A tyrosine projects from a helix of baseplate assembly protein W, next to a strand whose backbone is available for hydrogen bonding. This surface is the target for the nanobody (VHH) examined here. All structures and binding effects are computed predictions, and none comes from experiment.

Target sequence: MKTGTNRDTGAAIGGIPYLRQRLYDVINTPLGSLVGRRDFGSRFYELVDRNVDARFHMEAYIRLSDAINNPANGLEDFRLSEMVVEREGPAHFSITIIGSTAEGETVEMDGIIYG

Starting nanobody: QVQLVESGGGLVQAGGSLRLSCAASGRTSGIVLMGWYRQAPGKQRELVAAINIPGSTGYGDFVKGRFTISRGNAKNTVYLQMNSLSVEDTAVYYCAASDILVIRLRGVTESKFAYWGQGTQVTVSS

The predicted pose of the binder on its target:
């Protein structure tokens, strides 16, 4: 089980809340944008200003799957089962991510906001 | 609002084939998963086949390679090719659709599907 520091409070954080924080950070960090950690992040930024159609949903899945499978992102303790992406505005998405932890626990993380 | 319209059902002799079609209309831009369920009299509805927009498929165990789900060139259309039909395949076949992208489709539960057609009767005679 991975643990860390809550981004907003500085307190210790672990378990599902920490997994949610890590997914949020990966989704919202453009791949290549961090000096010293250029392989951390995702390509979710490429979905900005696209029409929401079947292709959009497929391309969102590809980018989320790639990000989860990227060893630099440290998400090996999570396996994706289901996702829903909803556009909230031109550059904002709400993402529901469902899957399982390394311990086999099923988790649903709704309201992960890009943008 | 999504409407699903099935076609292609009917009466067929055992050993025969049928091809079911389902067309989705209305607000279809969010549909990422489509599939087929069936219900025989007195039985629970069960998964026949499902397909998601990445192209992964899942089948009920009873299918045993006899049925194939596919997407049509037309937007939001799916087909179910049913071969080697037997009397046990007699049921109402329902098209279903979802805005939840389920990655692994084996055993996908009907609770994942928000939209359902009226169903089409398939009757297999001996």
């Amino acid at each position: 089980m991975k643990t860390g520091t809550n981004r907003d409070t500085g307190a210790a954080i672990g378990g599902i809340p920490y997994l949610r924080q890590r997914l949020y950070d990966v989704i919202n960090t453009p791949l290549g944008s961090l000096v010293g950690r250029r392989d951390f992040g995702s390509r979710f930024y490429e979905l900005v200003d696209r029409n929401v159609d079947a292709r959009f949903h497929m391309e969102a899945y590809i980018r989320l799957s790639d990000a989860i499978n990227n060893p630099a992102n440290g998400l090996e303790d999570f396996r994706l089962s289901e996702m829903v992406v909803e556009r909230e505005g031109p550059a904002h998405f709400s993402i529901t991510i469902i899957g399982s932890t390394a311990e086999g626990e099923t988790v649903e993380m709704d309201g992960i906001i890009y943008g | 609002q999504v409407q699903l319209v099935e076609s292609g059902g009917g009466l067929v002799q055992a050993g025969g084939s049928l091809r079911l079609s389902c067309a989705a209309s209305g607000r279809t831009s969010g549909i990422v998963l489509m599939g087929w369920y069936r219900q025989a009299p007195g039985k629970q509805r069960e998964l026949v086949a499902a397909i998601n927009i990445p192209g992964s498929t899942g089948y009920g165990d009873f299918v045993k390679g006899r049925f194939t789900i596919s997407r049509g060139n037309a937007k939001n259309t799916v087909y179910l090719q049913m071969n080697s039909l037997s009397v046990e395949d007699t049921a109402v076949y329902y098209c279903a659709a979802s805005d939840i992208l389920v990655i692994r489709l084996r055993g996908v539960t009907e609770s994942k599907f928000a939209y359902w057609g009226q169903g089409t009767q398939v009757t297999v005679s001996s």

Residues are numbered sequentially along each chain, without an antibody numbering scheme. The tyrosine is target Y61, and the neighboring strand includes L80 through V84. In the starting model, the binder's CDR3 lies along this strand, while V32 of CDR1 and I53 and P54 of CDR2 meet the target helix at H57, M58 and Y61, respectively. Each trial modifies the best design so far and is compared with it.

## Trial 1: L101H

Binder L101, in CDR3, rests against target Y61 and M83 and shares a backbone hydrogen bond with M83. Its replacement by histidine is far inferior by the score, and leucine stays. The variant cannot be placed reliably on the target, so its contacts are unknown. A polar imidazole ring is probably a poor substitute for a hydrocarbon side chain between a tyrosine and a methionine.

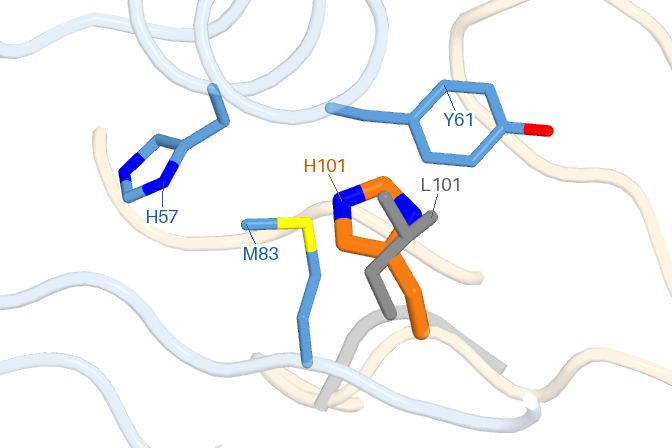
L101H overlaid on the earlier design's pose, with the old side chain in gray, the new one in orange and target H57, Y61 and M83 in blue. Only one of the repeated predictions is pictured each time, with dashes for its possible hydrogen bonds; the discussion ignores those that don't recur across predictions.

## Trial 2: L101Y/I103H

Tyrosine replaces binder L101, and histidine replaces I103, which touches target Y61, L80 and S81 and pairs with the backbone of S81. Together they are predicted to destabilize the complex severely, and neither is kept. No dependable binding geometry emerges. Two rigid, partly polar rings may fit badly where aliphatic groups lay against Y61, although their separate effects cannot be judged.

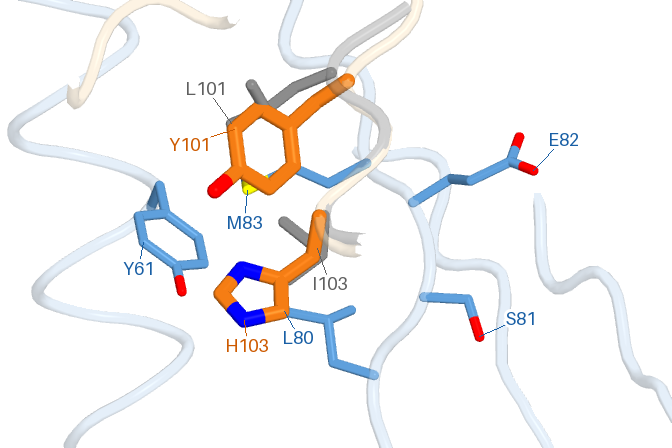
L101Y/I103H superimposed on the earlier pose, with target Y61, L80, S81, E82 and M83.

## Trial 3: L101I/R104K

Binder L101, the neighbor of target Y61 and M83, becomes isoleucine, while binder R104, which lies against the like-charged target R79, becomes lysine. By the score, the variant is far inferior to the starting design, which remains in place. Its position on the target is uncertain. Both replacements preserve chemical class, but isoleucine branches closer to the backbone than leucine and may disturb the packing. A contribution from the lysine cannot be excluded.

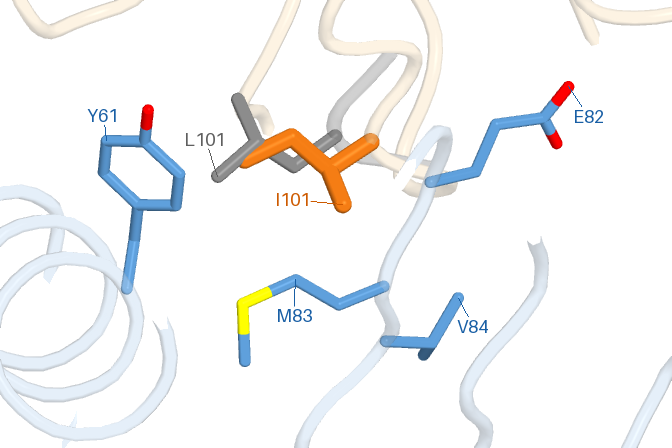
The L101I replacement laid onto the earlier pose, beside target Y61, E82, M83 and V84.

## Trial 4: K112S

In the binder's CDR3, K112 lies against target E82 and forms a salt bridge with it. Serine here is predicted to destabilize the complex greatly, so lysine is retained. The model offers no trustworthy arrangement to inspect. Because serine is short and neutral, the likely cost is the loss of both the charge pair and the packing along E82.

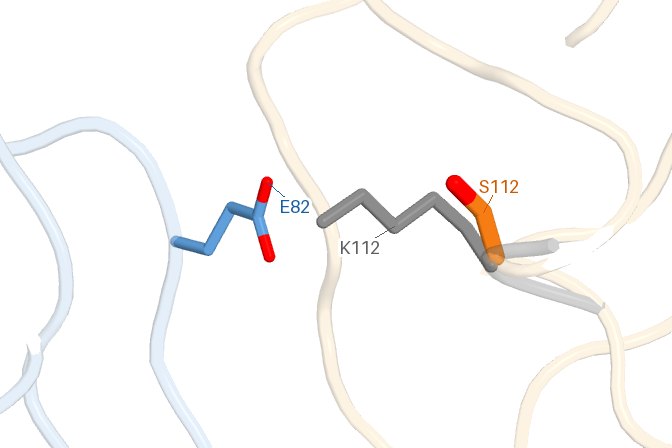
K112S and target E82, with the variant overlaid on the earlier pose.

## Trial 5: I103L

Leucine takes the place of binder I103, which contacts target Y61, L80 and S81. The result is superior by the score, and L103 is carried forward. It touches the same three residues and keeps the backbone hydrogen bond with S81, so the contacts alone do not explain the gain. Moving the branch one carbon outward may let the same nonpolar volume fit more comfortably.

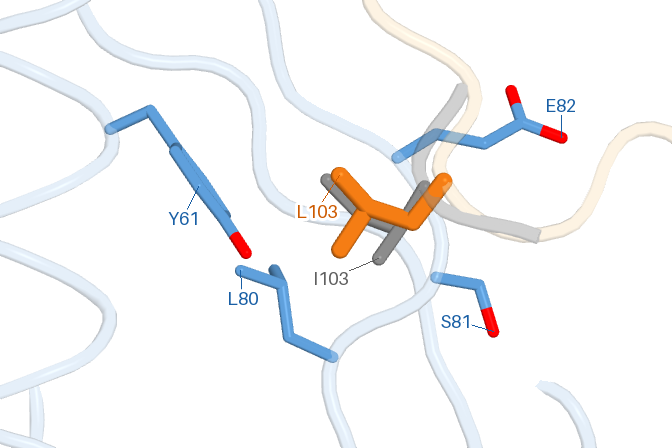
I103L beside target Y61, L80, S81 and E82.

## Trial 6: I100Y/L103Q

Binder I100, which lies across target E82 and V84, becomes tyrosine, and L103, against target Y61, L80 and S81, becomes glutamine. The pair is predicted to destabilize the complex strongly and is set aside. No reliable contacts can be assigned. Glutamine may bring an unsatisfied amide into a nonpolar patch, and tyrosine may crowd the strand, but this trial does not separate the two.

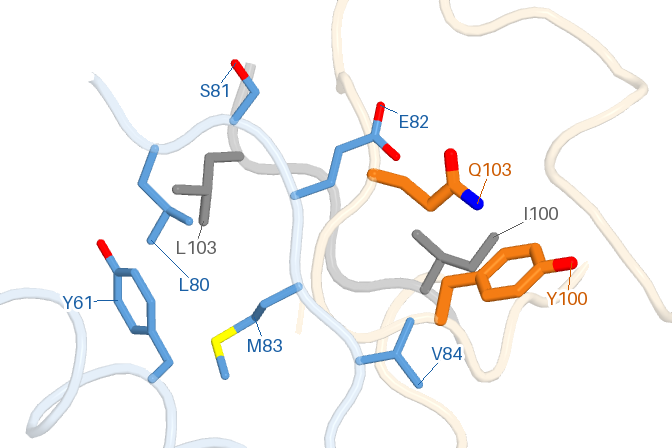
I100Y/L103Q superimposed on the earlier pose, with target Y61 and L80 through V84.

## Trial 7: I53Q

In the best design so far, I53 of the binder's CDR2 touches target H57 and M58. With glutamine in its place, the design is far inferior by the score, and isoleucine remains. The variant has no well-defined placement. The histidine ring and methionine chain plausibly suit a hydrocarbon partner better than an amide, which must shed water to pack against them.

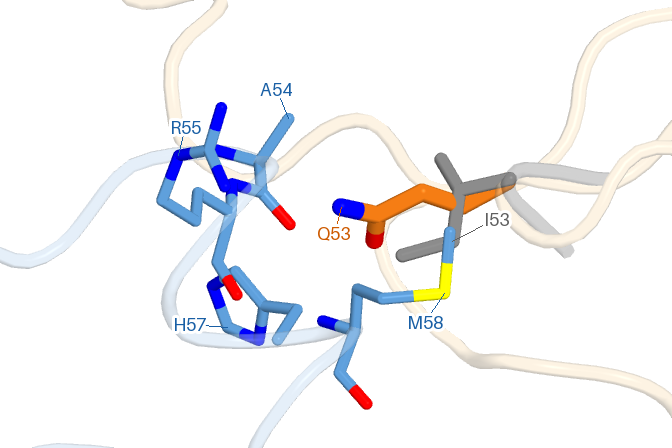
I53Q laid onto the earlier pose, near target A54, R55, H57 and M58.

## Trial 8: I100R

Arginine replaces binder I100, the residue spanning target E82 and V84. This replacement is predicted to stabilize the complex and joins L103 in the best design so far. R100 preserves both packing contacts and adds a salt bridge with E82. Elsewhere, binder R104 no longer rests against target R79.

Arginine probably suits this position because its hydrocarbon stem can cover V84 while its charged tip meets the glutamate. Less contact between the positive R104 and R79 may also help.

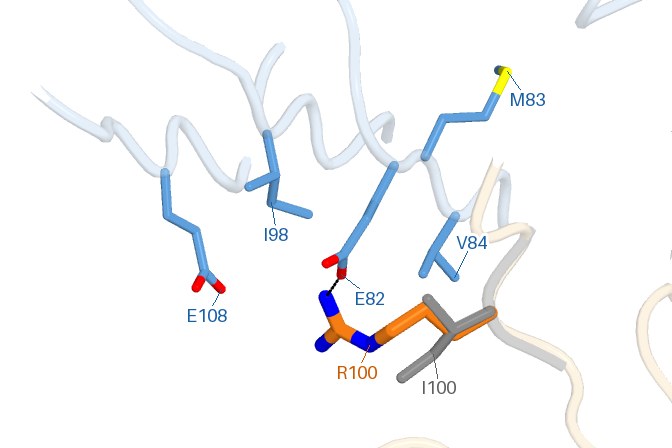
I100R with target E82, M83, V84, I98 and E108.

## Trial 9: I53T

Binder I53, still in contact with target H57 and M58, is changed to threonine. The variant proves far inferior by the score and is dropped. Its binding geometry is unresolved. Threonine branches at the same carbon as isoleucine but is smaller and carries a hydroxyl. Taken with the glutamine result, this suggests that the helix needs a substantial nonpolar surface opposite it.

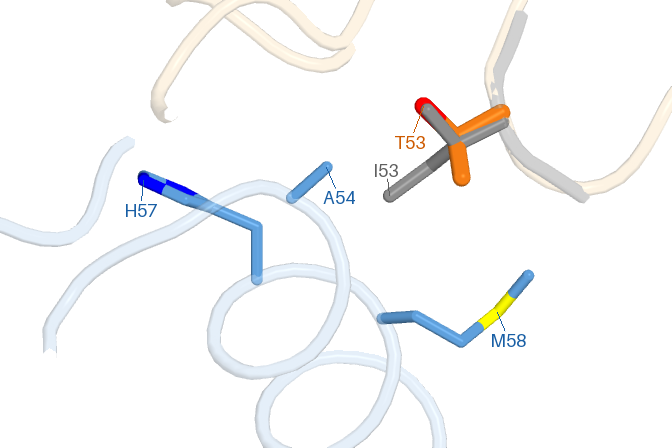
I53T beside target A54, H57 and M58.

## Trial 10: P54L/D99E

Leucine replaces binder P54, a CDR2 residue now touching target M58 and Y61, and glutamate replaces binder D99, a CDR3 residue that only grazes target M83 and V84. The combination is superior by the score, and both replacements are kept.

L54 has the same partners as the proline, and E99 remains at the fringe. A backbone hydrogen bond between binder S29 and target A54 is lost, so the contacts offer no clear reason for the gain. Leucine might cover the helix more fully, or removing proline might relax the loop, but neither replacement can be credited alone.

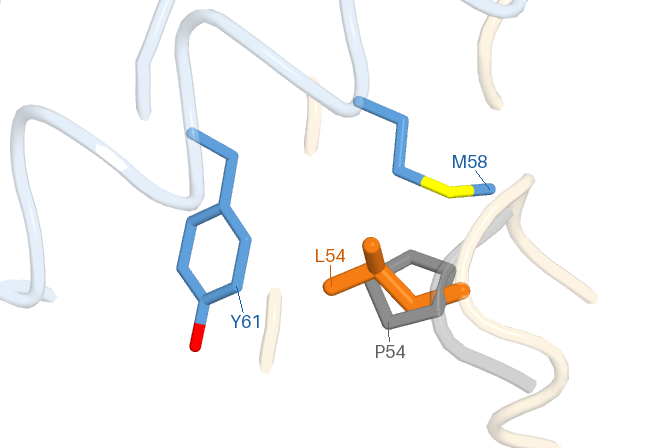
The P54L replacement with target M58 and Y61.

## Trial 11: L101F

Phenylalanine is substituted for binder L101, which still packs against target Y61 and M83 and bonds to the M83 backbone. It is predicted to destabilize the complex markedly, and leucine stays. The calculation settles on no convincing bound arrangement. Since phenylalanine is also nonpolar, hydrophobicity alone seems insufficient here. A larger, flat ring may not fit while the two backbones remain paired.

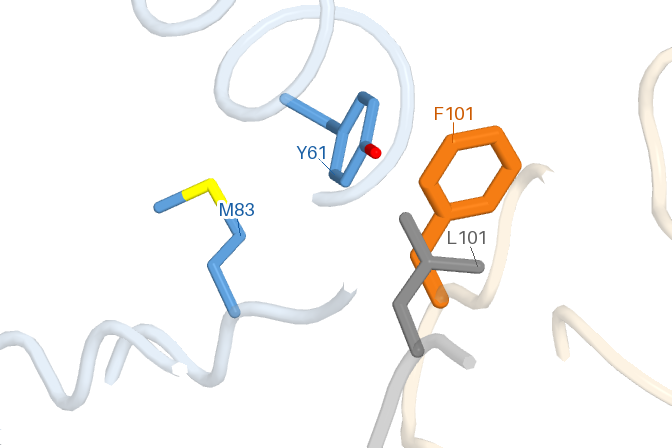
L101F next to target Y61 and M83.

## Trial 12: R100Y

In the best design so far, binder R100 lies over target E82 and V84 and forms salt bridges with both E82 and E108. Exchanging it for tyrosine gives a design that is far inferior by the score, so arginine is retained. The new contacts cannot be read with confidence. A neutral phenol can supply neither salt bridge, and its rigid bulk may be an additional burden.

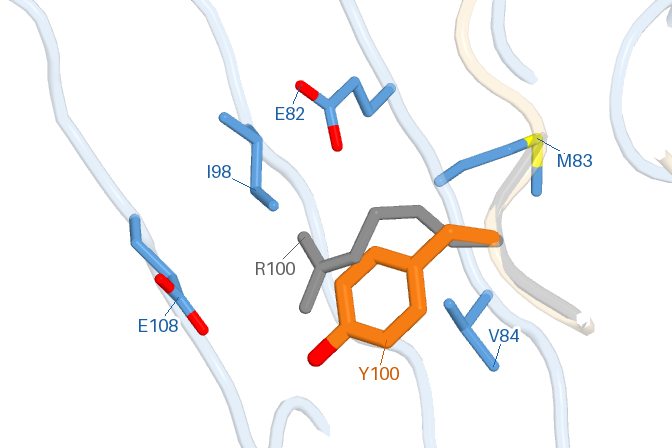
R100Y among target E82, M83, V84, I98 and E108.

## Trial 13: L103M

Binder L103, seated against target Y61, L80 and S81, becomes methionine. The prediction is a large destabilization of the complex, and the replacement is not adopted. No secure placement is found. Methionine is nonpolar and similar in volume, but it is unbranched and more flexible. Leucine's advantage over both it and isoleucine suggests that this patch discriminates by shape.

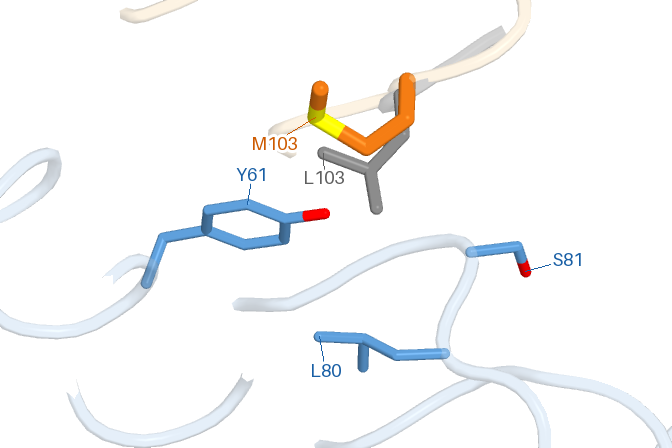
L103M with target Y61, L80 and S81.

## Trial 14: L101H

Histidine again replaces binder L101 at its contact with target Y61 and M83, now in a design carrying L54, E99, R100 and L103. The variant is far inferior by the score and is discarded. As before, it has no reliable bound geometry. The gains elsewhere apparently cannot compensate for a polar ring at this position.

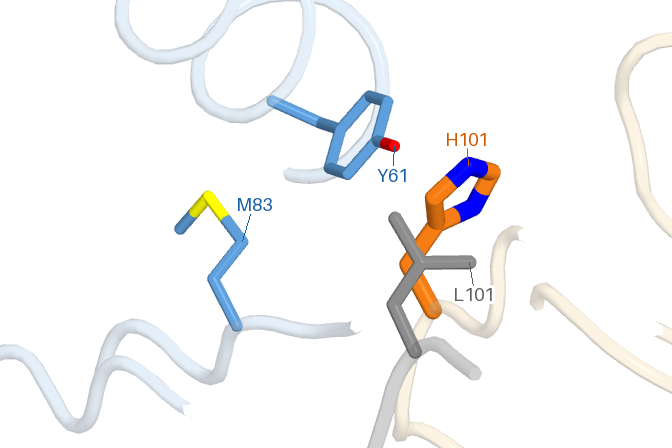
L101H beside target Y61 and M83.

## Trial 15: L101F/R104L

Binder L101, against target Y61 and M83, becomes phenylalanine, while R104, which now only brushes target L80, becomes leucine. These replacements are predicted to destabilize the complex greatly, leaving the best design so far unchanged. The modelled interface is too uncertain to describe. Phenylalanine alone has a similarly large effect in trial 11 and could account for this result. R104L does not rescue it, and its own effect is unknown.

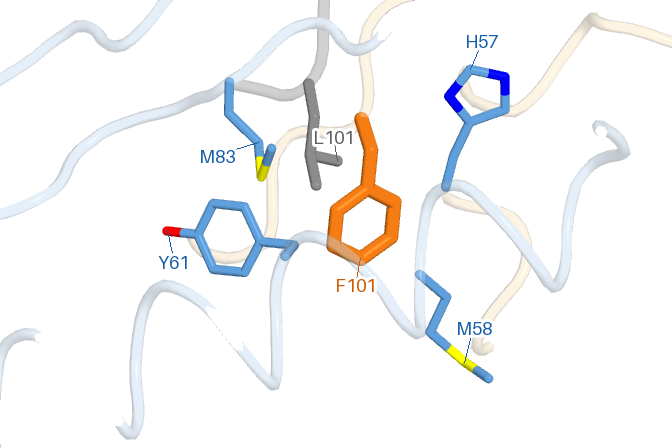
The L101F replacement with target H57, M58, Y61 and M83.

## Trial 16: R100I

Isoleucine returns in place of binder R100, which packs against target E82 and V84 and pairs its charge with E82 and E108. This design is inferior by the score, and arginine stays. I100 keeps the packing but has neither salt bridge. Binder R104 gains a hydrogen bond to target S81, yet also comes close to the like-charged R79. In agreement with trial 8, the comparison suggests that positive charge at position 100 adds something that packing alone does not provide.

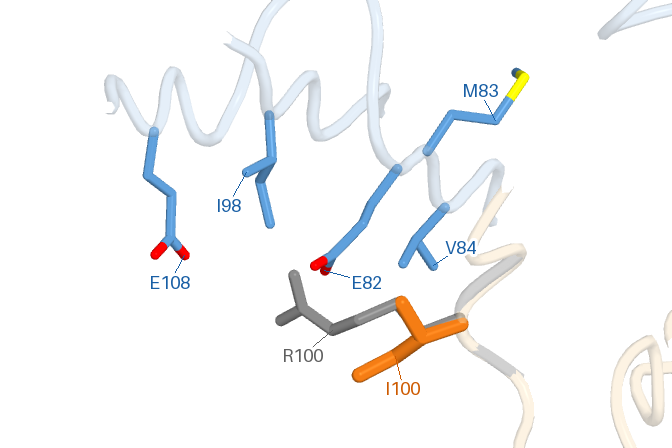
R100I with target E82, M83, V84, I98 and E108.

## The resulting design

The best design overall is that of trial 10, which carries P54L/D99E/I100R/I103L. It is far superior to the start by the score, and its interface is predicted with moderate confidence.

Final sequence: QVQLVESGGGLVQAGGSLRLSCAASGRTSGIVLMGWYRQAPGKQRELVAAINILGSTGYGDFVKGRFTISRGNAKNTVYLQMNSLSVEDTAVYYCAASERLVLRLRGVTESKFAYWGQGTQVTVSS

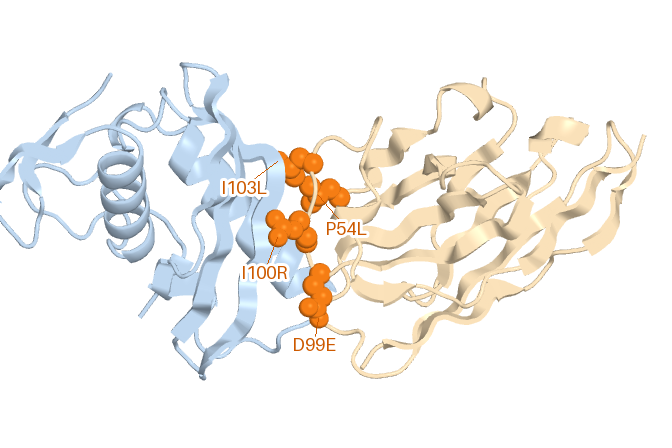
The whole final complex, with the target in pale blue, the binder in pale orange and the side chains that differ from the start as orange spheres.

## What the target favors

The predictions favor a CDR3 that pairs with the target strand, with backbone hydrogen bonds from binder 101 to target M83 and from binder 103 to target S81. Both side chains meet target Y61, and leucine is the preferred residue among those tried at each. Histidine and phenylalanine at 101 and methionine at 103 are strongly disfavored, while isoleucine at 103 is workable but inferior. Tyrosine or isoleucine at 101 and histidine or glutamine at 103 also fare badly, though they are tested only alongside other replacements.

Along the target helix, the models favor nonpolar CDR2 side chains. Binder I53 suits target H57 and M58 far better than glutamine or threonine does. Binder L54 covers target M58 and Y61, with a predicted benefit seen only together with E99. Binder V32 and V102 add contacts with target H57 and E82, respectively, but their preferences are untested.

The target's acidic patch is best matched, in these predictions, by long, positively charged side chains: binder R100 reaching E82 and E108, and binder K112 reaching E82. Every neutral replacement tried for these two residues is inferior. Overall, the predictions favor keeping both charges and closely fitted aliphatic groups around Y61, and avoiding rings or polar groups at the buried-looking CDR3 leucines.